Interviewer: Which residue stands out at this site?

Designer: A helical glutamate on ClpS, the Clp protease adapter of Turicimonas muris, touched by both chains of the starting antibody Fv. Every structure and outcome here is predicted, and none is measured.

Interviewer: The target reads: MSCSQTGSSTRVKPKVKPYKRPNRWSVILHNDDVTTMEFVVMLLKEVFGKSTEDAMTIMLKVHEEGRGVAGIYSKDLAETKMMKSREMARAEGYPLKITIEENE

The starting Fv reads: VH: QVQLVQSGAEVKKPGASVKVSCKASGYTFTSHFIVWVRQAPGQGLEWMGDLLPATGRTFYSENFKGRVTMTRDTSTSTVYMELSSLRSEDTAVYYCARHLSKFRTPGHWGQGTLVTVSS VL: DIQMTQSPSSLSASVGDRVTITCQASQDTLGFVSWYQQKPGKAPKLLIYYASLLADGVPSRFSGSGSGQDYTLTISSLQPEDFATYYCLQNGVHTSTFGQGTKLEIK

A model of the two together, with the target as the first chain:
Amino acid sequence: MSCSQTGSSTRVKPKVKPYKRPNRWSVILHNDDVTTMEFVVMLLKEVFGKSTEDAMTIMLKVHEEGRGVAGIYSKDLAETKMMKSREMARAEGYPLKITIEENE
Amino acid sequence: QVQLVQSGAEVKKPGASVKVSCKASGYTFTSHFIVWVRQAPGQGLEWMGDLLPATGRTFYSENFKGRVTMTRDTSTSTVYMELSSLRSEDTAVYYCARHLSKFRTPGHWGQGTLVTVSS
Amino acid sequence: DIQMTQSPSSLSASVGDRVTITCQASQDTLGFVSWYQQKPGKAPKLLIYYASLLADGVPSRFSGSGSGQDYTLTISSLQPEDFATYYCLQNGVHTSTFGQGTKLEIK
Repeated sequence: MSCSQTGSSTRVKPKVKPYKRPNRWSVILHNDDVTTMEFVVMLLKEVFGKSTEDAMTIMLKVHEEGRGVAGIYSKDLAETKMMKSREMARAEGYPLKITIEENE
Repeated sequence: QVQLVQSGAEVKKPGASVKVSCKASGYTFTSHFIVWVRQAPGQGLEWMGDLLPATGRTFYSENFKGRVTMTRDTSTSTVYMELSSLRSEDTAVYYCARHLSKFRTPGHWGQGTLVTVSS
Repeated sequence: DIQMTQSPSSLSASVGDRVTITCQASQDTLGFVSWYQQKPGKAPKLLIYYASLLADGVPSRFSGSGSGQDYTLTISSLQPEDFATYYCLQNGVHTSTFGQGTKLEIK
């Protein structure tokens, strides 16, 4: 019936964190005018293990929204995947920008 | 609008080389692949390779690897395809085309260049 | 390398017919298949890209469908100007492969 109420409070609810994986880093692909959609889909499948459906969805999001999340990992693994992705893109001659950013 | 204008017809002997040019206009030359596709008389289309003008990066069909070289000159917005060690089977119309933006899909085509290889 | 097997190799149809042409890839193409029309003495013309997207200026009677290894070009109501040879193209990350073509003759 009645909610709690402490007499005065400016309560900030804590953010809920995933209980199983505390190190949450997103690998972000950024849109550019040169890198082909065929390459991005292949990259998402080969480096990030995405299904065909998920890779196509992420590729379209990168194209339409300017960026998309390729995957979420621990910091070390996110760095490894970012570096591998960049290496593959540069080997093909593409300027694809890949970054990582900490979640939450 | 987008135009691709190719060099004129050529007649070559077996063992020679041919270099076909493709001059692009009406768009940002460096932002789109240029592909080469050939068609022998009465036959289907055959993908030969493409080139990204921004970097000069090329991708060749295995059927032509070792005999085909694609280059570009960004100052003249021109792509070149050179095919060496010509044989009679290389008699064909050679097309250049520009890919759609960010797809590797030929969208705008040149007029074609007939190359005839005969003794 | 990916092979594209196009069917049928030729067909005859009447004005107004619904026509379908298929391409089967030797492996998953991830939807990167396009369709071309070519008339004698002319360069190919892009009809459909990314399996189902209509290219600019192409009549809406043309449509594409498919996924994975199997793709279809459909002409819903054949017109006299649709007499041509049709090709599918698989667009790869590195290289691409045309199907062998389908010659469409109008009765």

How do we name residues?

Designer: Sequentially along each chain, without antibody numbering. HC and LC mark the binder's heavy and light chains, and unmarked contact partners belong to the target. That glutamate is E38.

Interviewer: We begin with HC K102N/F103S in CDR-H3.

Designer: HC K102 hydrogen-bonds to N31, H63 and the D32 and M37 backbones, while HC F103 rests on M37. With the swaps, predicted binding is stronger, making this the running best. The asparagine keeps both backbone bonds and adds the T35 backbone, and the serine hardly makes contact. A short amide may suit this loop, though the swaps share the credit.

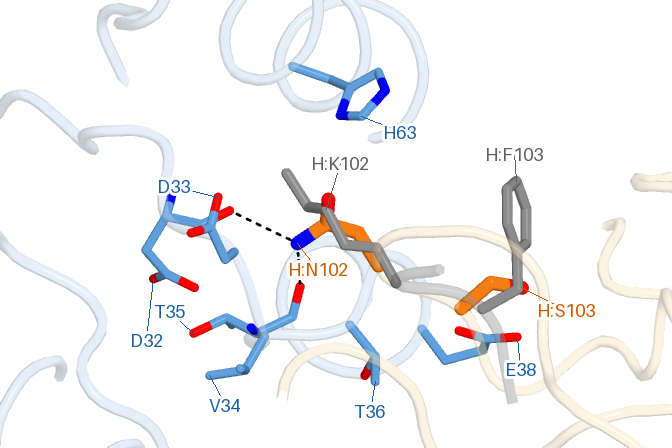
HC K102N/F103S near target D32, T35 and H63, with old side chains gray, new ones orange and target residues blue. Only one of the repeated predictions is pictured each time, with dashes for its possible hydrogen bonds; a bond that most other predictions lack is treated as absent in the text.

Interviewer: What about HC T30V/S31Y in CDR-H1?

Designer: Both originals graze V34, and HC S31 also brushes D33. Predicted affinity holds level, so the running best stays. The tyrosine hydrogen-bonds to D33, perhaps merely replacing water.

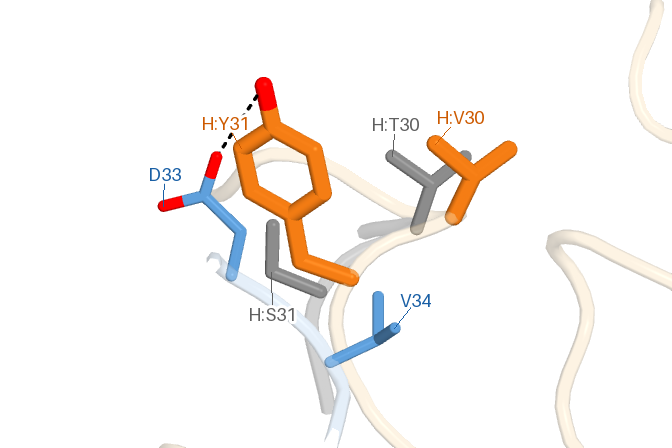
HC T30V/S31Y beside target D33 and V34.

Interviewer: And HC N102L/T105M with LC D28N?

Designer: HC N102 holds those backbone bonds, HC T105 skims E38, and LC D28 in CDR-L1 skims T52. The modelled interface deteriorates. Leucine lies against D33 and V34 but cannot hydrogen-bond to D32 or T35, a likely cost.

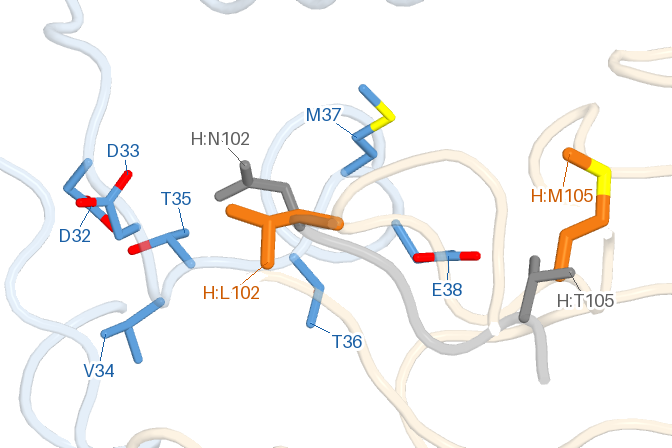
HC N102L/T105M along target D32 to E38.

Interviewer: Take HC S31G/S103Q with LC V93S.

Designer: The serines make only light contact, whereas LC V93 in CDR-L3 sits against F39 and M42. Predicted affinity falls sharply. The glutamine reaches M37, but LC S93 leaves its hydrophobic patch, and hydrogen bonds to T35 and E38 disappear. Losing that nonpolar cover plausibly contributes.

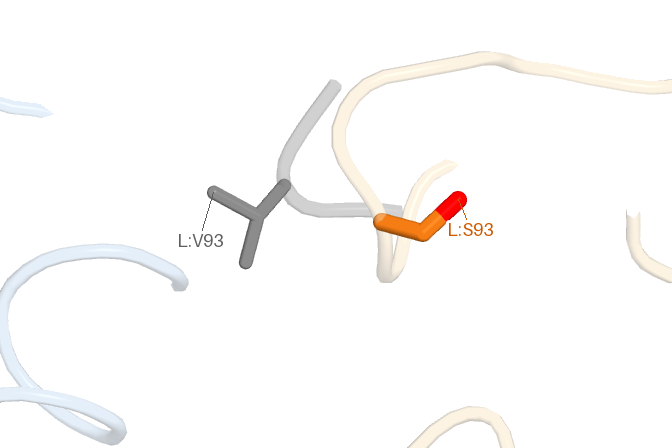
LC V93S, with the old binder laid onto the new pose and no target residue near enough to draw.

Interviewer: How does HC T105L with LC Y50D fare?

Designer: The threonine is peripheral, and LC Y50 in CDR-L2 leans on M37. This mutant badly underperforms in silico. The leucine finds no partner, and the aspartate touches M56 instead of M37. Trading a ring for negative charge near E38 probably hurts.

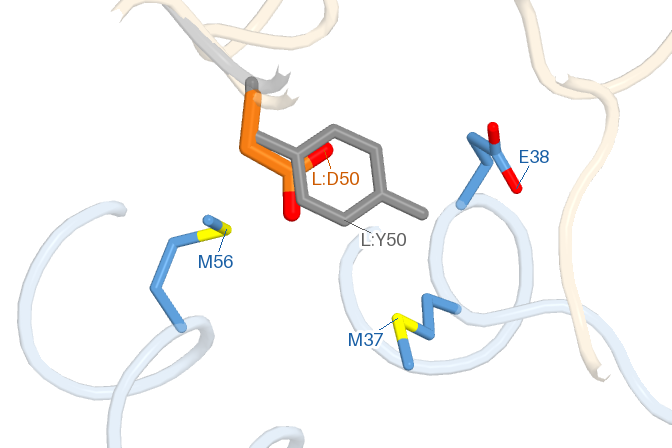
LC Y50D with target M37, E38 and M56.

Interviewer: Next is HC L52M/S103I.

Designer: HC L52 in CDR-H2 touches V34, and HC S103 is nearly free. Predicted binding is weaker. Methionine adds Y94 and isoleucine reaches M37, but LC Y50 loses M37 and LC F32 loses M56. Bulk at HC 103 may displace the light chain's packing.

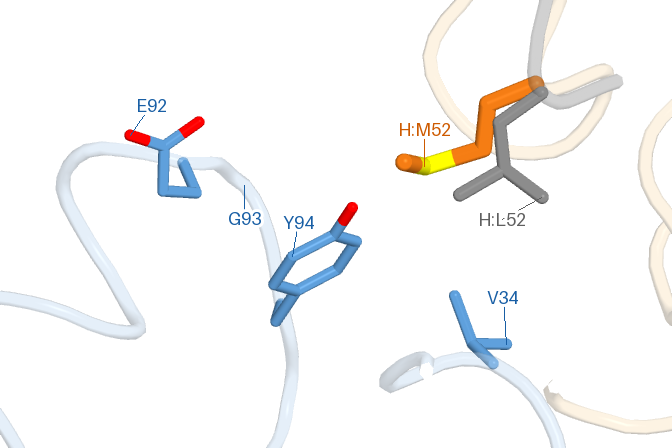
HC L52M near target V34 and Y94.

Interviewer: What does HC S31N/S101K do?

Designer: HC S31 brushes D33 and V34, and HC S101 in CDR-H3 has no steady partner. The modelled interface improves, and this becomes the running best. Both new residues meet D33, the lysine through a salt bridge. Complementing that acid is the likely gain, though neither swap appears alone.

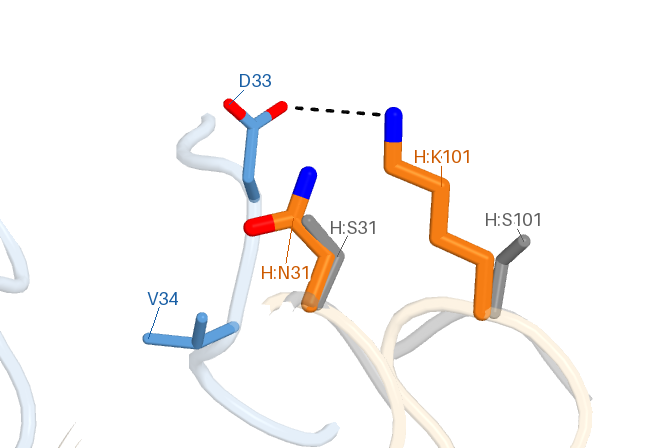
HC S31N/S101K beside target D33 and V34.

Interviewer: Then HC F33W/N102S/S103R?

Designer: HC F33 in CDR-H1 covers T36 and Y94, HC N102 grips the loop backbone, and HC S103 touches little. Predicted binding is much weaker. Tryptophan keeps the same partners, serine trades the T35 bond for D33, and arginine takes M37 from LC Y50. Both loop fit and crowding could matter.

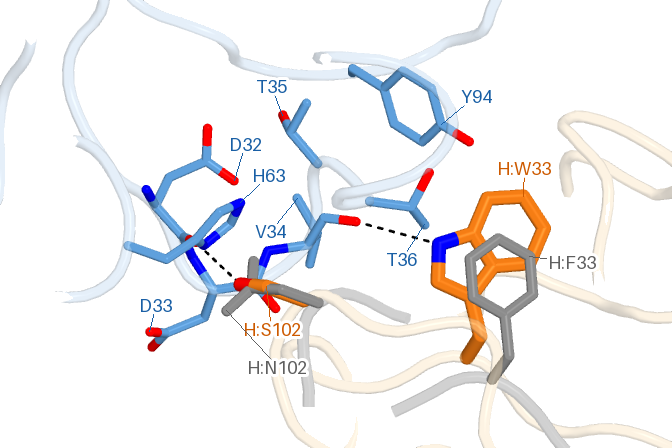
HC F33W/N102S with target D32, D33, T36 and Y94.

Interviewer: Consider HC N102D with LC G92P/V93N.

Designer: HC N102 bonds to D32 and T35, LC G92 grazes E38, and LC V93 covers F39 and M42. Predicted affinity falls steeply. Aspartate bonds to H63 but loses D32 and T35, presumably because it cannot donate hydrogen bonds. LC N93 also abandons the hydrophobic patch.

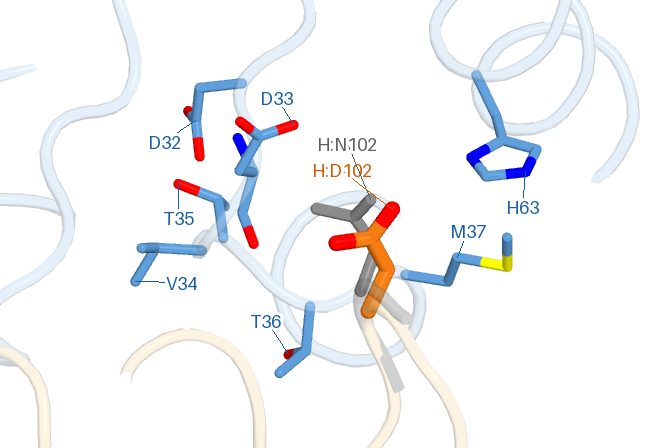
HC N102D near target D32, T35 and H63.

Interviewer: What happens with HC F33I/A54L/R104K?

Designer: HC F33 rests on T36 and Y94, and HC A54 in CDR-H2 just reaches V34. HC R104 touches T36 and E38, bonding to the latter through its own backbone. The mutant outperforms in silico and becomes the running best. Leucine covers V34 and P95, lysine preserves the arginine's contacts, and isoleucine recedes as HC L52 meets Y94. Added nonpolar packing may outweigh a lost salt bridge between HC R57 and E92.

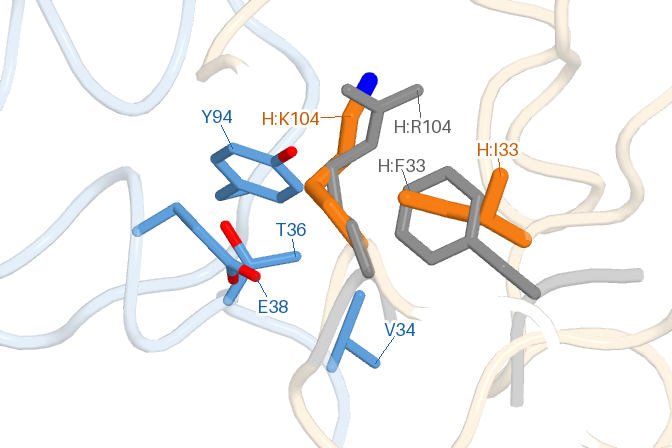
HC F33I/R104K near target T36, E38 and Y94.

Interviewer: And HC L54P with LC Y50D?

Designer: The leucine covers V34 and P95, while the tyrosine now touches M37 and hydrogen-bonds to E38. The modelled interface deteriorates severely. Proline only grazes V34, and aspartate loses contact. Both mutants containing LC Y50D do poorly, which casts suspicion on it.

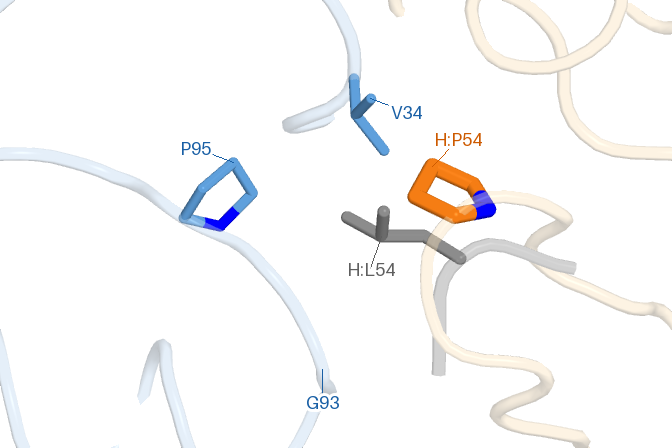
HC L54P beside target V34 and P95.

Interviewer: How about HC H99T with LC N91T?

Designer: HC H99 in CDR-H3 has no steady contact, and LC N91 in CDR-L3 skims E38. Predicted binding is essentially unchanged, leaving the running best in place. LC T91 gains a hydrogen bond to E38 as LC Y50 loses one, possibly an even trade.

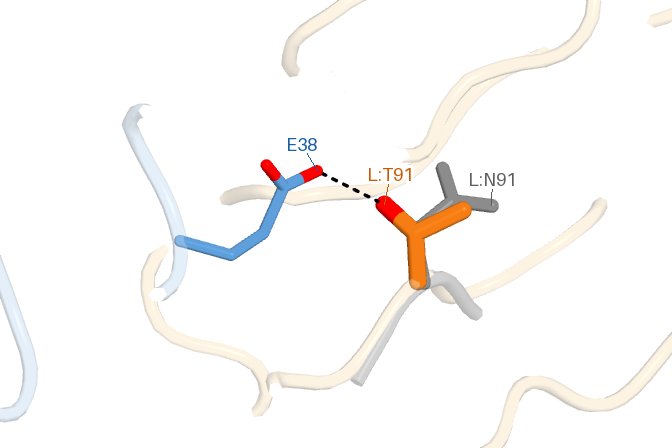
LC N91T next to target E38.

Interviewer: Now HC F59N/N102T/T105Y.

Designer: HC F59 in CDR-H2 brushes E92, HC N102 bonds to D32 and T35, and HC T105 grazes E38. It underperforms in silico by a wide margin. The new asparagine and tyrosine offer little contact. Threonine loses both loop bonds, again suggesting that the amide at HC 102 matters.

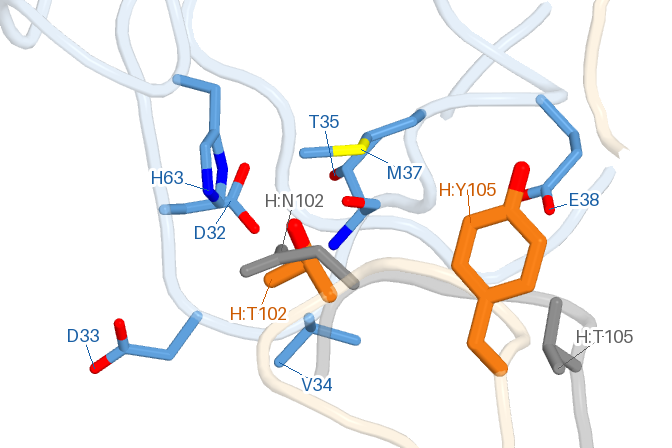
HC N102T/T105Y near target D32, T35 and E38.

Interviewer: What of HC T55N/F59H with LC V93P?

Designer: HC T55 in CDR-H2 touches G93, HC F59 brushes E92, and LC V93 meets E38, F39 and M42. Predicted affinity barely moves, so nothing carries forward. Asparagine bonds to the G93 backbone, histidine bonds to E92, and proline retains only M42. The gains may offset the lost packing.

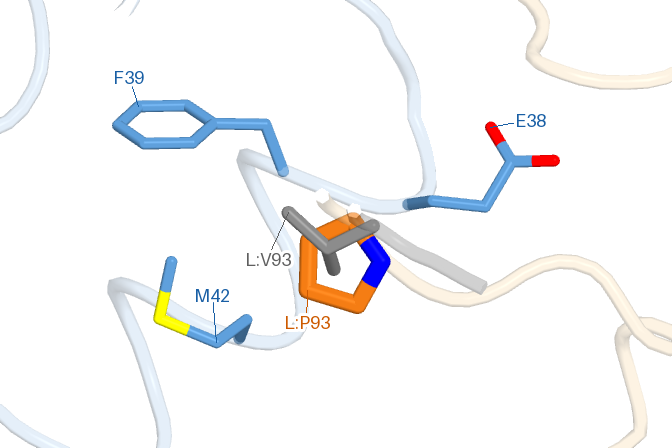
LC V93P with target E38, F39 and M42.

Interviewer: And LC L53I/N91T?

Designer: LC L53 in CDR-L2 lacks a partner, and LC N91 skims E38. The modelled interface is about as good as before, and the running best stands. Threonine again bonds to E38, this time without displacing LC Y50, so the contacts don't explain the tie.

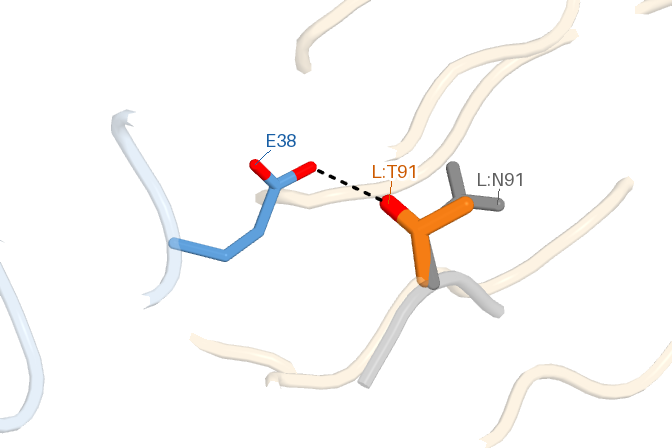
LC N91T beside target E38.

Interviewer: Take HC I33D/K104L.

Designer: The isoleucine lightly touches T36 and Y94, and the lysine lies against T36 and E38. Predicted binding is far weaker. Leucine keeps the lysine's contacts, and aspartate makes none. Charge may explain it, since both swaps make the binder more negative against an acidic site.

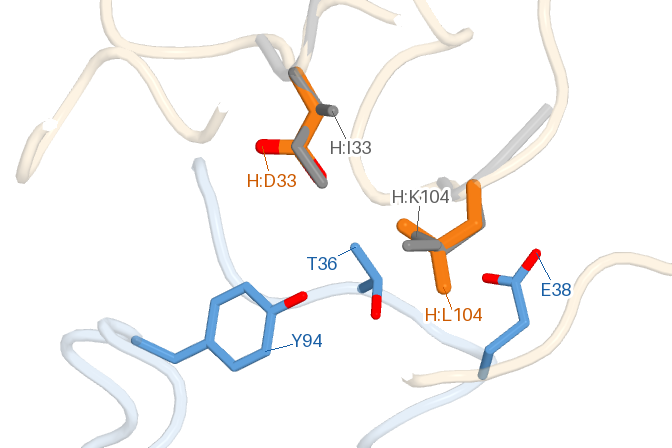
HC I33D/K104L near target T36, E38 and Y94.

Interviewer: What about HC T55V with LC T29V?

Designer: HC T55 rests on G93, and LC T29 in CDR-L1 has no steady partner. The mutant ties in silico and isn't kept. The valines mirror the threonines, so neither hydroxyl seems needed.

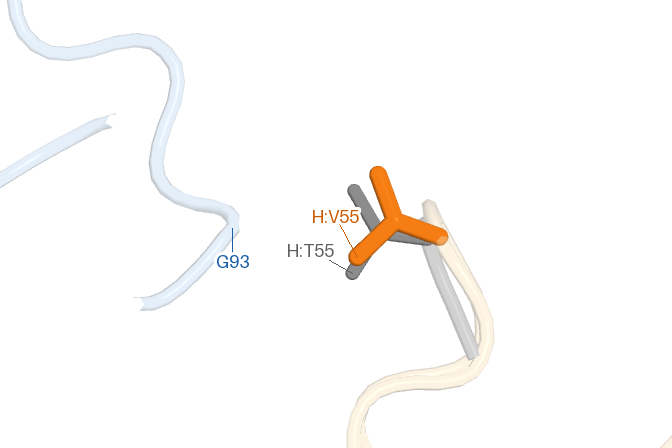
HC T55V against target G93.

Interviewer: And HC L54I/R57Y/T105D?

Designer: HC L54 covers V34 and P95, HC R57 in CDR-H2 touches E92 and bonds to the A91 backbone, and HC T105 grazes E38. Predicted affinity falls. Tyrosine keeps that bond and packs more widely, but isoleucine loses P95 and HC K104 lets go of E38. Added negative charge may contribute too.

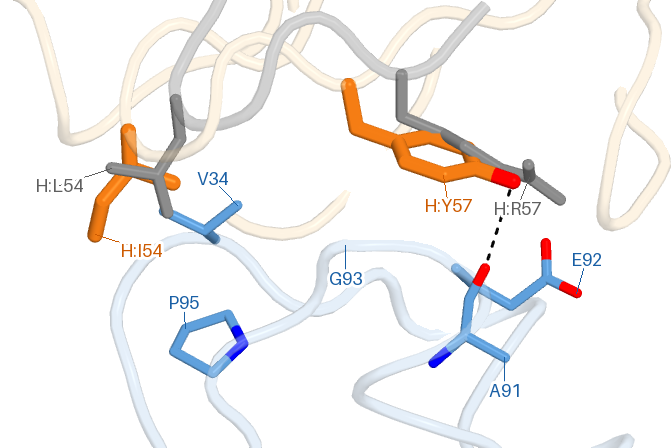
HC L54I/R57Y near target V34, A91, E92 and P95.

Interviewer: Which design comes out best overall?

Designer: The one carrying HC S31N/F33I/A54L/S101K/K102N/F103S/R104K, with the light chain unchanged. Its modelled interface is confident, and predicted binding is far stronger than at the start.

Its sequence is: VH: QVQLVQSGAEVKKPGASVKVSCKASGYTFTNHIIVWVRQAPGQGLEWMGDLLPLTGRTFYSENFKGRVTMTRDTSTSTVYMELSSLRSEDTAVYYCARHLKNSKTPGHWGQGTLVTVSS VL: DIQMTQSPSSLSASVGDRVTITCQASQDTLGFVSWYQQKPGKAPKLLIYYASLLADGVPSRFSGSGSGQDYTLTISSLQPEDFATYYCLQNGVHTSTFGQGTKLEIK

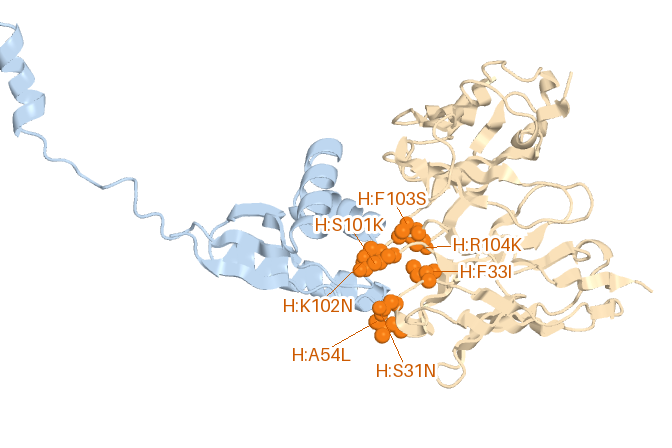
The final complex, with target pale blue, binder pale orange and side chains that differ from the start as orange spheres.

Interviewer: So what does this target want?

Designer: Bearing in mind that the swaps come in groups, the predictions favor asparagine at HC 102 for the D32 and T35 backbones, beside a small HC 103. They favor positive side chains facing the acids: HC 101 at D33, HC 104 at E38 and HC 57 near E92. Leucines at HC 52 and 54 cover V34, Y94 and P95, tyrosine at LC 50 serves M37 and E38, and a nonpolar LC 93 suits the F39 and M42 patch. They disfavor new acidic residues at the interface, bulk at HC 103 and polar side chains at LC 93, and they give little reward for extra hydrogen bonds at the rim.